Fitting an antibody to a charged, partly greasy patch on a bacterial protein

The site on this bacterial cytoplasmic protein posed a problem of mixed chemistry. Helices and loops presented arginines, lysines and acidic residues right beside leucines, isoleucines and valines. A binder had to cover the nonpolar surface while accommodating charges that are costly to pull out of water.

Target sequence: MKKIVFLLEEPSMKVLLDNLLPRLLSSLEIDTSEVSFKTIPHEGKQDLEKSIPRKLRAWREPGVRFIIVRDQDGADCIRLKKRLYQLCVDAGRDDSVVRIACNELESWFLGDLGAVAAAYNKPEIARLKNKAKFREPDNLSNAAQELKRLIPRYQKLKGARLIAPYIDYRRNHSNSFLILVEGIVRAIGSWR

Starting antibody Fv: VH: EVQLQQSGAELVRPGALVKLSCKASGFTITSYLIHWVKQRPEQGLEWIGRIFAGDGDTIYDPKFQGKASITADTSSNTAYLQLSSLTSEDTAVYYCARLPPLPDGYAFEYWGQGTSVTVSS VL: DIQMTQSPASLSVSVGETVTITCRASENIDKYLAWYQQKQGKSPQLLVYAADTLKDGVPSRFSGSGSGTQYSLKINSLQSEDFGNYYCQHFSNFFIWTFGGGTKLEIK

The two are predicted to dock like this:
């Protein structure tokens, strides 16, 4: 049985993945007895980065792979990914996967305005998916502010809870989200 | 205007190595997937692999494992395809393509003009 | 591994005729299929994505259709500029990109 442990920068990432992962397995027709997931949220980037070496060294179960998910937060994405991956290698886990939300989690939500529209019962929002800035949500420097402009009552944790059930990775405009899902599929080892 | 400008034609010997370039203009490659596609003379299209230029992540079709190496240089806004141990089977036109998000789907909207590679003894 | 079988391999037809090209998948692909046109010496050009969505700027004589395992590209009132090669392409849930074998459309 393959086990994938997610080390996540924040609780809203856990909310998203806990909803998405069962649906992903179902869409791949993969039996839940073949793969298990554990999602571990953290209290920001410093907490996550301290946790990586501790958890990766201490994890005793065989057949475990780790996926690290962090916001870019304006950092150089290549340097950030390389540094986080090096923490995994130094902890003896060179088969770990690092994924960066460009520039932040809300880019993934804005990549699926149909999901946002459904979550907040505002069908007019779905019609914005063709606008230039929402076709390329990974280029938004302040995705959280853009989402709050569309949904003034948006709050990060509650928003993730409301939006996650409607997220469909096969229509999402965020390439950083697409490669997250691709990385999960590769970690499962069922490309066929 | 989004454009992918590829490097010029290559005439190379068997066993050699070639590195093809795909320079982007009208967008910054950092948040995009750049794909490479092979087309042998009078034949169809074959997907080689892709890179997410922002973090350097690559995936290849199994047929190209060990043959192809895809890299990107975000400072020059350029993606690269390296082909090693060249044989006559590598004689082809090589395209780069951007995977931009499209409403309700994924497809290659933007293509480079292609680079012809001829492997001749 | 999803296999894409494109037919016919070639067609010889006259200007003004209607043409249908088919692409069959080895399993249900849920409309994750695109169509491309490639003229001699040129790069491929996107015509249709999501099985039936026409790319902006593509003439309305082109249309895509299908669901499940069977998909078609139809060209009504063929024009002289429509001759060339046509490819279907699928993007799978396993992140595999697969092209059909192609259809060469020639002047009769």
């Amino acid at each position: 049985m393959k086990k994938i442990v997610f080390l996540l920068e924040e609780p809203s990432m856990k909310v998203l993945l806990d909803n998405l992962l069962p649906r992903l397995l179902s869409s791949l027709e993969i039996d839940t007895s073949e793969v298990s997931f554990k999602t571990i949220p953290h209290e920001g980037k410093q907490d996550l980065e301290k946790s990586i070496p501790r958890k990766l060294r201490a994890w005793r179960e065989p057949g475990v792979r780790f996926i690290i998910v962090r916001d870019q937060d304006g950092a150089d994405c290549i340097r950030l990914k390389k540094r986080l991956y090096q923490l995994c290698v130094d902890a003896g886990r060179d088969d770990s996967v690092v994924r960066i939300a460009c520039n932040e989690l809300e880019s993934w939500f804005l990549g699926d305005l149909g999901a946002v529209a459904a979550a907040y019962n505002k069908p007019e929002i779905a019609r914005l998916k063709n606008k230039a800035k929402f076709r390329e949500p990974d280029n938004l420097s302040n995705a959280a502010q853009e989402l709050k402009r569309l949904i003034p009552r948006y709050q990060k944790l509650k928003g993730a809870r409301l939006i996650a059930p409607y997220i469909d990775y096969r229509r999402n405009h965020s390439n950083s989200f697409l490669i997250l899902v691709e990385g999960i599929v590769r970690a499962i080892g069922s490309w066929r | 205007e989004v454009q992918l400008q590829q490097s010029g034609a290559e005439l190379v010997r068997p066993g050699a190595l070639v590195k093809l370039s795909c320079k982007a203009s009208g967008f910054t490659i950092t948040s995009y997937l750049i794909h490479w596609v092979k087309q042998r003379p009078e034949q169809g299209l074959e997907w080689i692999g892709r890179i997410f230029a922002g973090d350097g992540d690559t995936i290849y079709d199994p047929k190209f494992q060990g043959k192809a190496s895809i890299t990107a240089d975000t400072s020059s806004n350029t993606a690269y395809l390296q082909l090693s141990s060249l044989t006559s089977e590598d004689t082809a036109v090589y395209y780069c393509a951007r995977l931009p998000p499209l409403p309700d789907g994924y497809a290659f909207e933007y293509w480079g003009q292609g680079t012809s590679v001829t492997v001749s003894s | 591994d999803i296999q894409m079988t494109q037919s016919p391999a070639s067609l010889s037809v006259s200007v003004g005729e209607t043409v249908t090209i088919t692409c069959r998948a080895s399993e249900n692909i849920d409309k994750y299929l695109a169509w491309y046109q490639q003229k001699q010496g040129k790069s491929p050009q996107l015509l249709v994505y999501a099985a039936d969505t026409l790319k902006d700027g593509v003439p309305s004589r082109f249309s895509g259709s299908g669901s499940g395992t069977q998909y078609s590209l139809k060209i009504n009132s063929l024009q002289s500029e429509d001759f060339g090669n046509y490819y279907c392409q699928h993007f799978s849930n396993f992140f595999i990109w697969t092209f059909g074998g192609g259809t060469k459309l020639e002047i009769k």

All structures and binding effects described here came from computation, not from experiment. Numbering runs sequentially along each chain rather than following an antibody scheme. Residues marked heavy or light are the antibody's, and the others are the target's. Each design was built on the current lead and compared with it, beginning with the starting Fv.

1. Heavy G105→Y replaced a CDR-H3 glycine that only grazed target R170. The predicted effect was positive, making this the current lead. The tyrosine found no steady partner, though heavy D57 gained packing against K81. Direct contacts did not explain the improvement; replacing a flexible glycine may have steadied the loop.

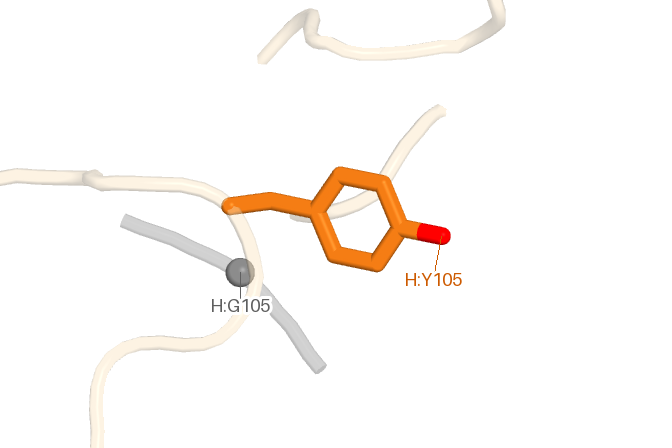
Heavy G105→Y with the old binder overlaid on the new pose and no target residue near enough to draw; close-ups show old side chains gray, new ones orange and target residues blue. Each close-up shows one of several predicted models, with close polar atoms joined by dashes; only those that persist from model to model count as bonds in the text.

2. In heavy G54→S/D57→E/Y106→H, the glycine had brushed C77 and I78, the aspartate had formed salt bridges with K81 and R99, and the tyrosine had rested on R170 and L178. This design came out behind in the prediction. Serine added little, glutamate kept both bridges, and histidine traded packing on R170 for a hydrogen bond to its backbone. Heavy D55 also lost its bridge to K81. Either loss could have mattered.

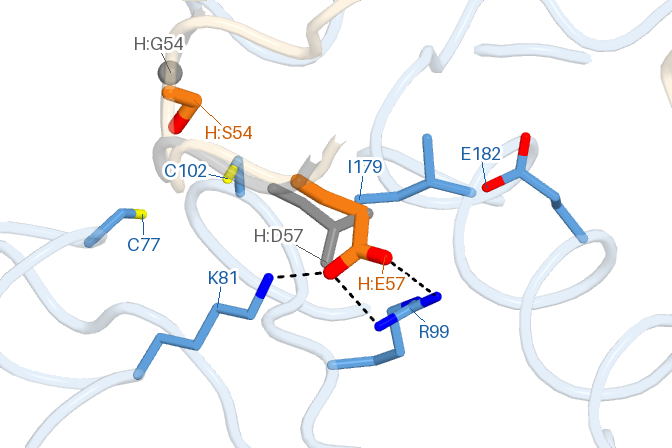
Heavy D57→E and G54→S near target C77, K81, R99, C102, I179 and E182.

3. Heavy S31→G removed the side chain from a CDR-H1 residue whose backbone hydrogen-bonded to N175. Predicted affinity decreased. The bond survived, so the contacts offered no explanation, although glycine may have loosened the loop.

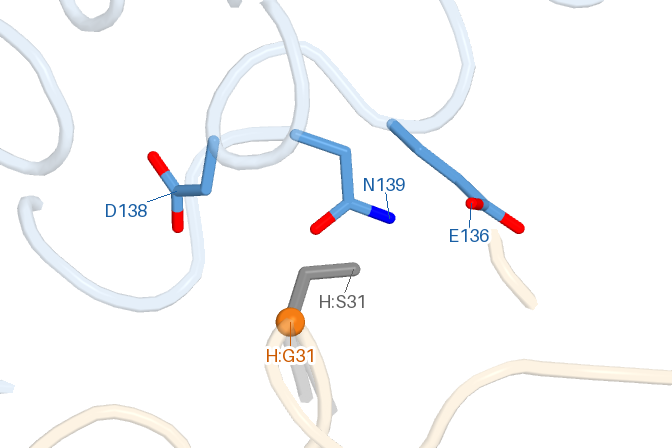
Heavy S31→G beside target E136, D138 and N139.

4. Heavy S31→G/A53→Y/D57→N altered that same serine, an alanine at the edge of I78, and the aspartate paired with K81 and R99. The combination was predicted to diminish binding sharply. No reliable pose emerged. Neutralizing the aspartate or crowding I78 could have contributed, but neither was tested alone.

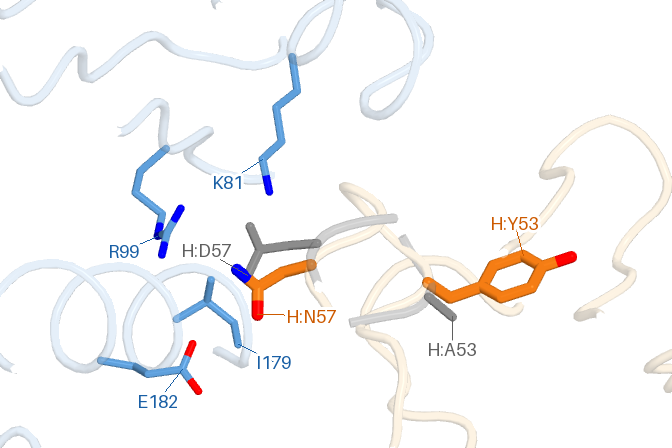
Heavy D57→N and A53→Y with target K81, R99, I179 and E182.

5. Heavy R50→F/D57→W and light F95→Y came together. The arginine had paired with E182, the aspartate with K81 and R99, and the phenylalanine had lain across Y169, L178, V181, E182 and V185. The predicted effect was strongly negative, and the complex could not be modelled with confidence. Removing both charged partners while adding a hydroxyl to a largely nonpolar contact probably asked too much.

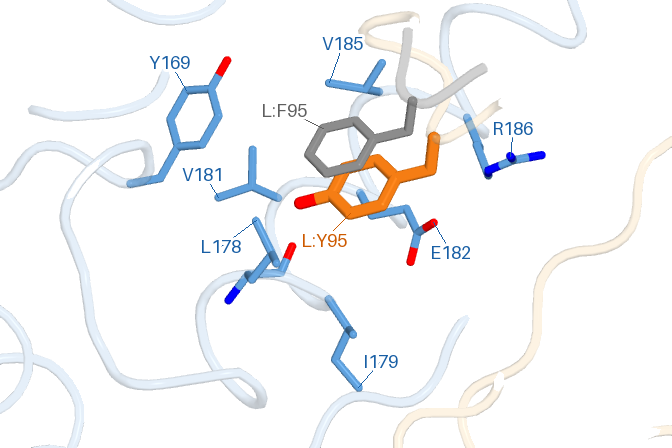
Light F95→Y, overlaid on the earlier design's pose, with target Y169, L178, I179, V181, E182, V185 and R186.

6. Heavy L33→K put a charge in place of a leucine that leaned on N175. Predicted affinity decreased steeply, with no dependable pose to inspect. Nonpolar L178 and I179 lay close by, so the lysine may have been forced to shed water without adequate compensation, despite nearby E182.

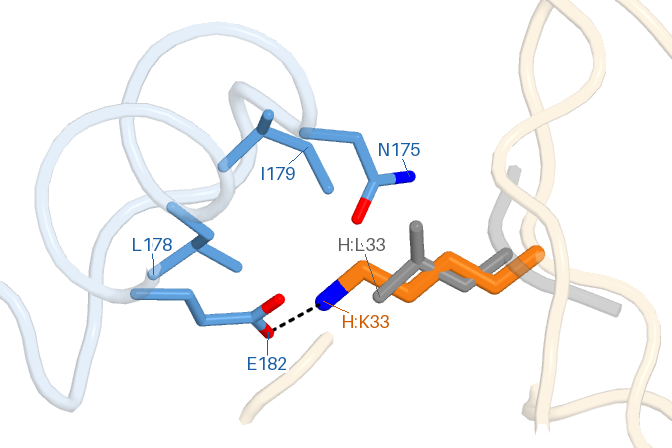
Heavy L33→K beside target N175, L178, I179 and E182.

7. Next came heavy S31→A/I59→F with light N93→R. The serine had bonded to N175 through its backbone, the isoleucine had touched R186, and the asparagine had hydrogen-bonded to the backbone of S27. The trio came out ahead in the prediction and became the current lead. All those contacts persisted, while alanine added packing on E136, phenylalanine reached E182, and arginine lay against L28 and formed a salt bridge with E29. Extending the interface without sacrificing existing contacts likely helped, though no swap could take sole credit.

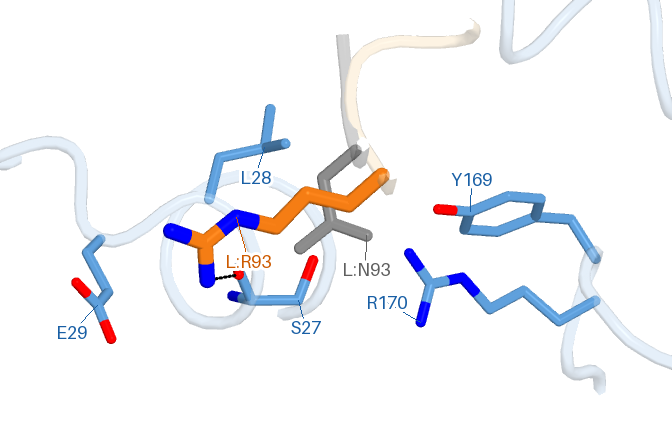
Light N93→R with target S27, L28, E29, Y169 and R170.

8. Heavy D57→W, on its own, replaced the aspartate that bridged K81 and R99, touched I179 and sat near like-charged E182. The design fell far behind in the prediction. Tryptophan spread over K81, R99, I179, G183 and R186, but both salt bridges vanished. Broad packing apparently could not substitute for a negative charge in this basic cluster.

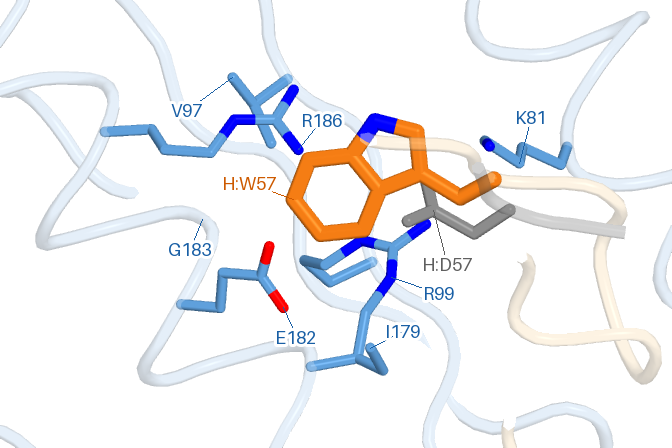
Heavy D57→W among target K81, V97, R99, I179, E182, G183 and R186.

9. Heavy G56→L/D57→E joined light F95→V. The glycine had skimmed I78, the aspartate had held K81 and R99, and the phenylalanine had covered the patch around L178 and V181. The predicted effect was negative. Leucine settled on I78 and glutamate added a bridge to R186, but valine touched only V185, R186 and W191, and light R93 lost its bridge to E29. Giving up the aromatic ring's coverage may have outweighed the gains.

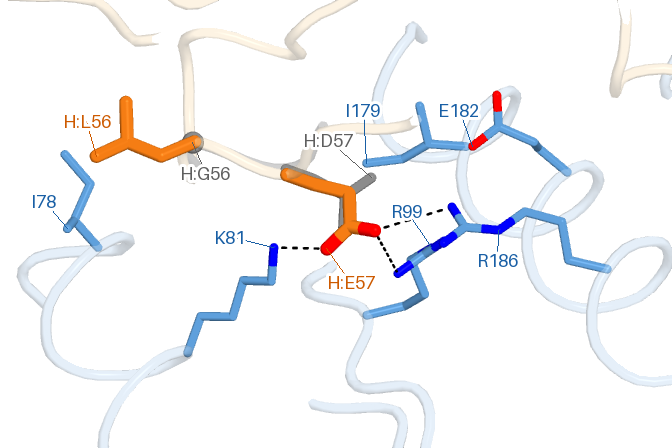
Heavy D57→E and G56→L with target I78, K81, R99, I179, E182 and R186.

10. Heavy G54→M/L102→P/Y106→F changed a glycine just within reach of C77 and I78, a leucine against H173, and a tyrosine that rested on R170 and L178 and hydrogen-bonded to the R170 backbone. These swaps were predicted to boost binding, and all three entered the current lead. Methionine packed against C77, C102 and D138, while proline met R171, N172 and H173. Phenylalanine gave up the hydrogen bond but added Y169, and heavy P103 gained contact with R170 and L178. A closer fit and a stiffer CDR-H3 were plausible causes, though their shares could not be separated.

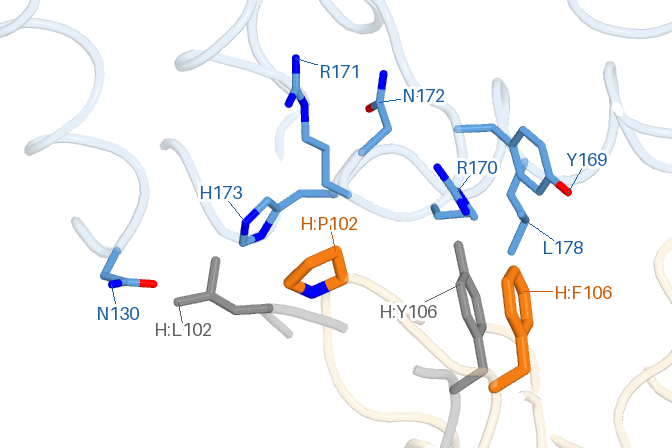
Heavy Y106→F and L102→P along target N130, Y169 to H173, and L178.

11. Heavy Y32→F/R50→S/F52→T involved a tyrosine hydrogen-bonded to E136, the arginine paired with E182, and a phenylalanine covering N175, S176 and I179. Predicted affinity decreased greatly. The pose shifted, and the E136 bond and E182 bridge disappeared. Serine hydrogen-bonded to R186, but threonine scarcely reached the target, and heavy L33 lost its packing. Several supports had probably gone at once.

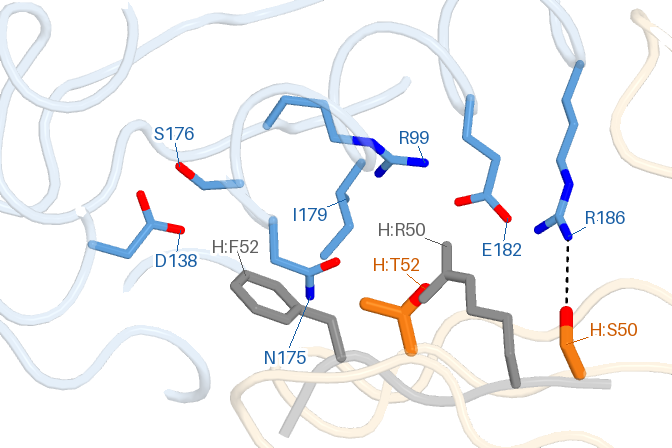
Heavy F52→T and R50→S with target R99, D138, N175, S176, I179, E182 and R186.

12. Heavy D104→Q changed a residue linked to R170 by a hydrogen bond between backbones. The predicted effect was essentially neutral, and the current lead stayed. Glutamine made only glancing contact with R170, suggesting that neither that bond nor the charge contributed much.

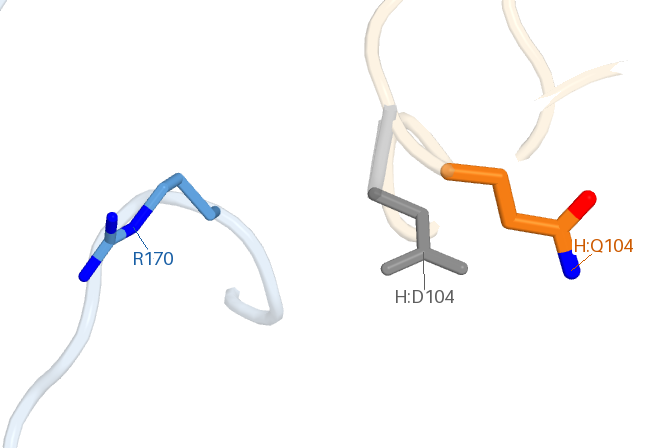
Heavy D104→Q next to target R170.

13. Heavy R50→K/A53→G accompanied light Y32→V. The arginine had bridged to E182, the alanine had brushed I78, and the tyrosine had both packed against and hydrogen-bonded to R170. This design came out far behind in the prediction. Lysine preserved the bridge, but glycine and valine made no lasting contacts, and heavy P103 also left R170. Uncovering R170 was a likely cost, although the heavy swaps could have contributed too.

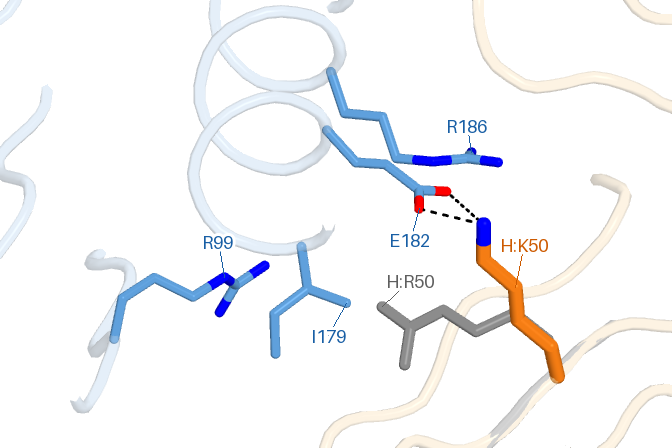
Heavy R50→K with target R99, I179, E182 and R186.

14. In heavy L33→Y/F59→I with light F94→N, the leucine had touched N175 and I179, the heavy phenylalanine E182 and R186, and the light one L28, V185 and G189. The predicted effect was severely negative. Tyrosine added L178 packing and hydrogen bonds to E182 and the I179 backbone. However, isoleucine retained only R186, and asparagine offered just a backbone hydrogen bond to that residue. The new polar contacts apparently could not repay the loss of two rings, or the tyrosine itself fitted poorly.

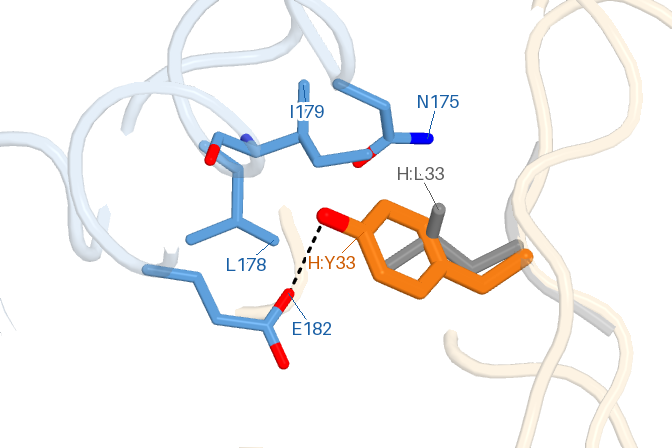
Heavy L33→Y beside target N175, L178, I179 and E182.

Design 10 was the best overall, far ahead of the start in the prediction and with a confidently modelled interface. It carried heavy S31→A/G54→M/I59→F/L102→P/G105→Y/Y106→F and light N93→R.

Final Fv: VH: EVQLQQSGAELVRPGALVKLSCKASGFTITAYLIHWVKQRPEQGLEWIGRIFAMDGDTFYDPKFQGKASITADTSSNTAYLQLSSLTSEDTAVYYCARLPPPPDYFAFEYWGQGTSVTVSS VL: DIQMTQSPASLSVSVGETVTITCRASENIDKYLAWYQQKQGKSPQLLVYAADTLKDGVPSRFSGSGSGTQYSLKINSLQSEDFGNYYCQHFSRFFIWTFGGGTKLEIK

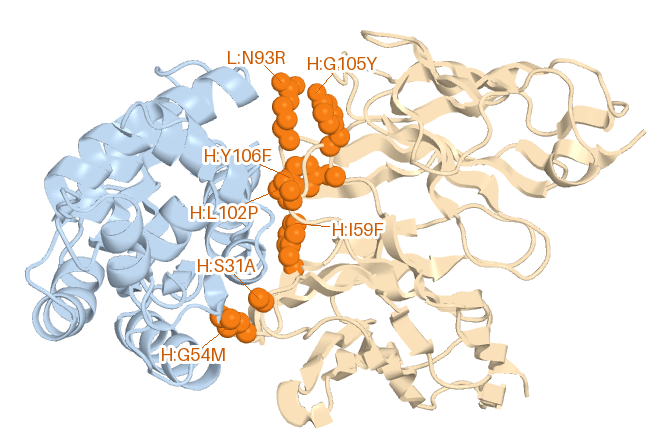
The final complex, with the target pale blue, the binder pale orange and side chains that differ from the start as orange spheres.

The predictions favored nonpolar coverage of the target surface from N175 to V185, with leucine at heavy 33 and phenylalanines at heavy 52, 59 and 106 and light 94 and 95. Around it they favored matched charges: heavy D57 for K81 and R99, heavy R50 for E182, and light R93 for E29. Tyrosines at heavy 32 and light 32 served E136 and R170, while heavy M54 and P102 filled out the edges. Most of these preferences came from grouped swaps and remained tentative.

Single swaps gave the clearest guidance. The predictions favored tyrosine over glycine at heavy 105, tolerated glutamine at heavy 104, and argued against glycine at heavy 31, lysine at heavy 33, and trading the heavy 57 acid for a bulky ring. They also disfavored every design that replaced an interface phenylalanine, even when new hydrogen bonds or salt bridges appeared.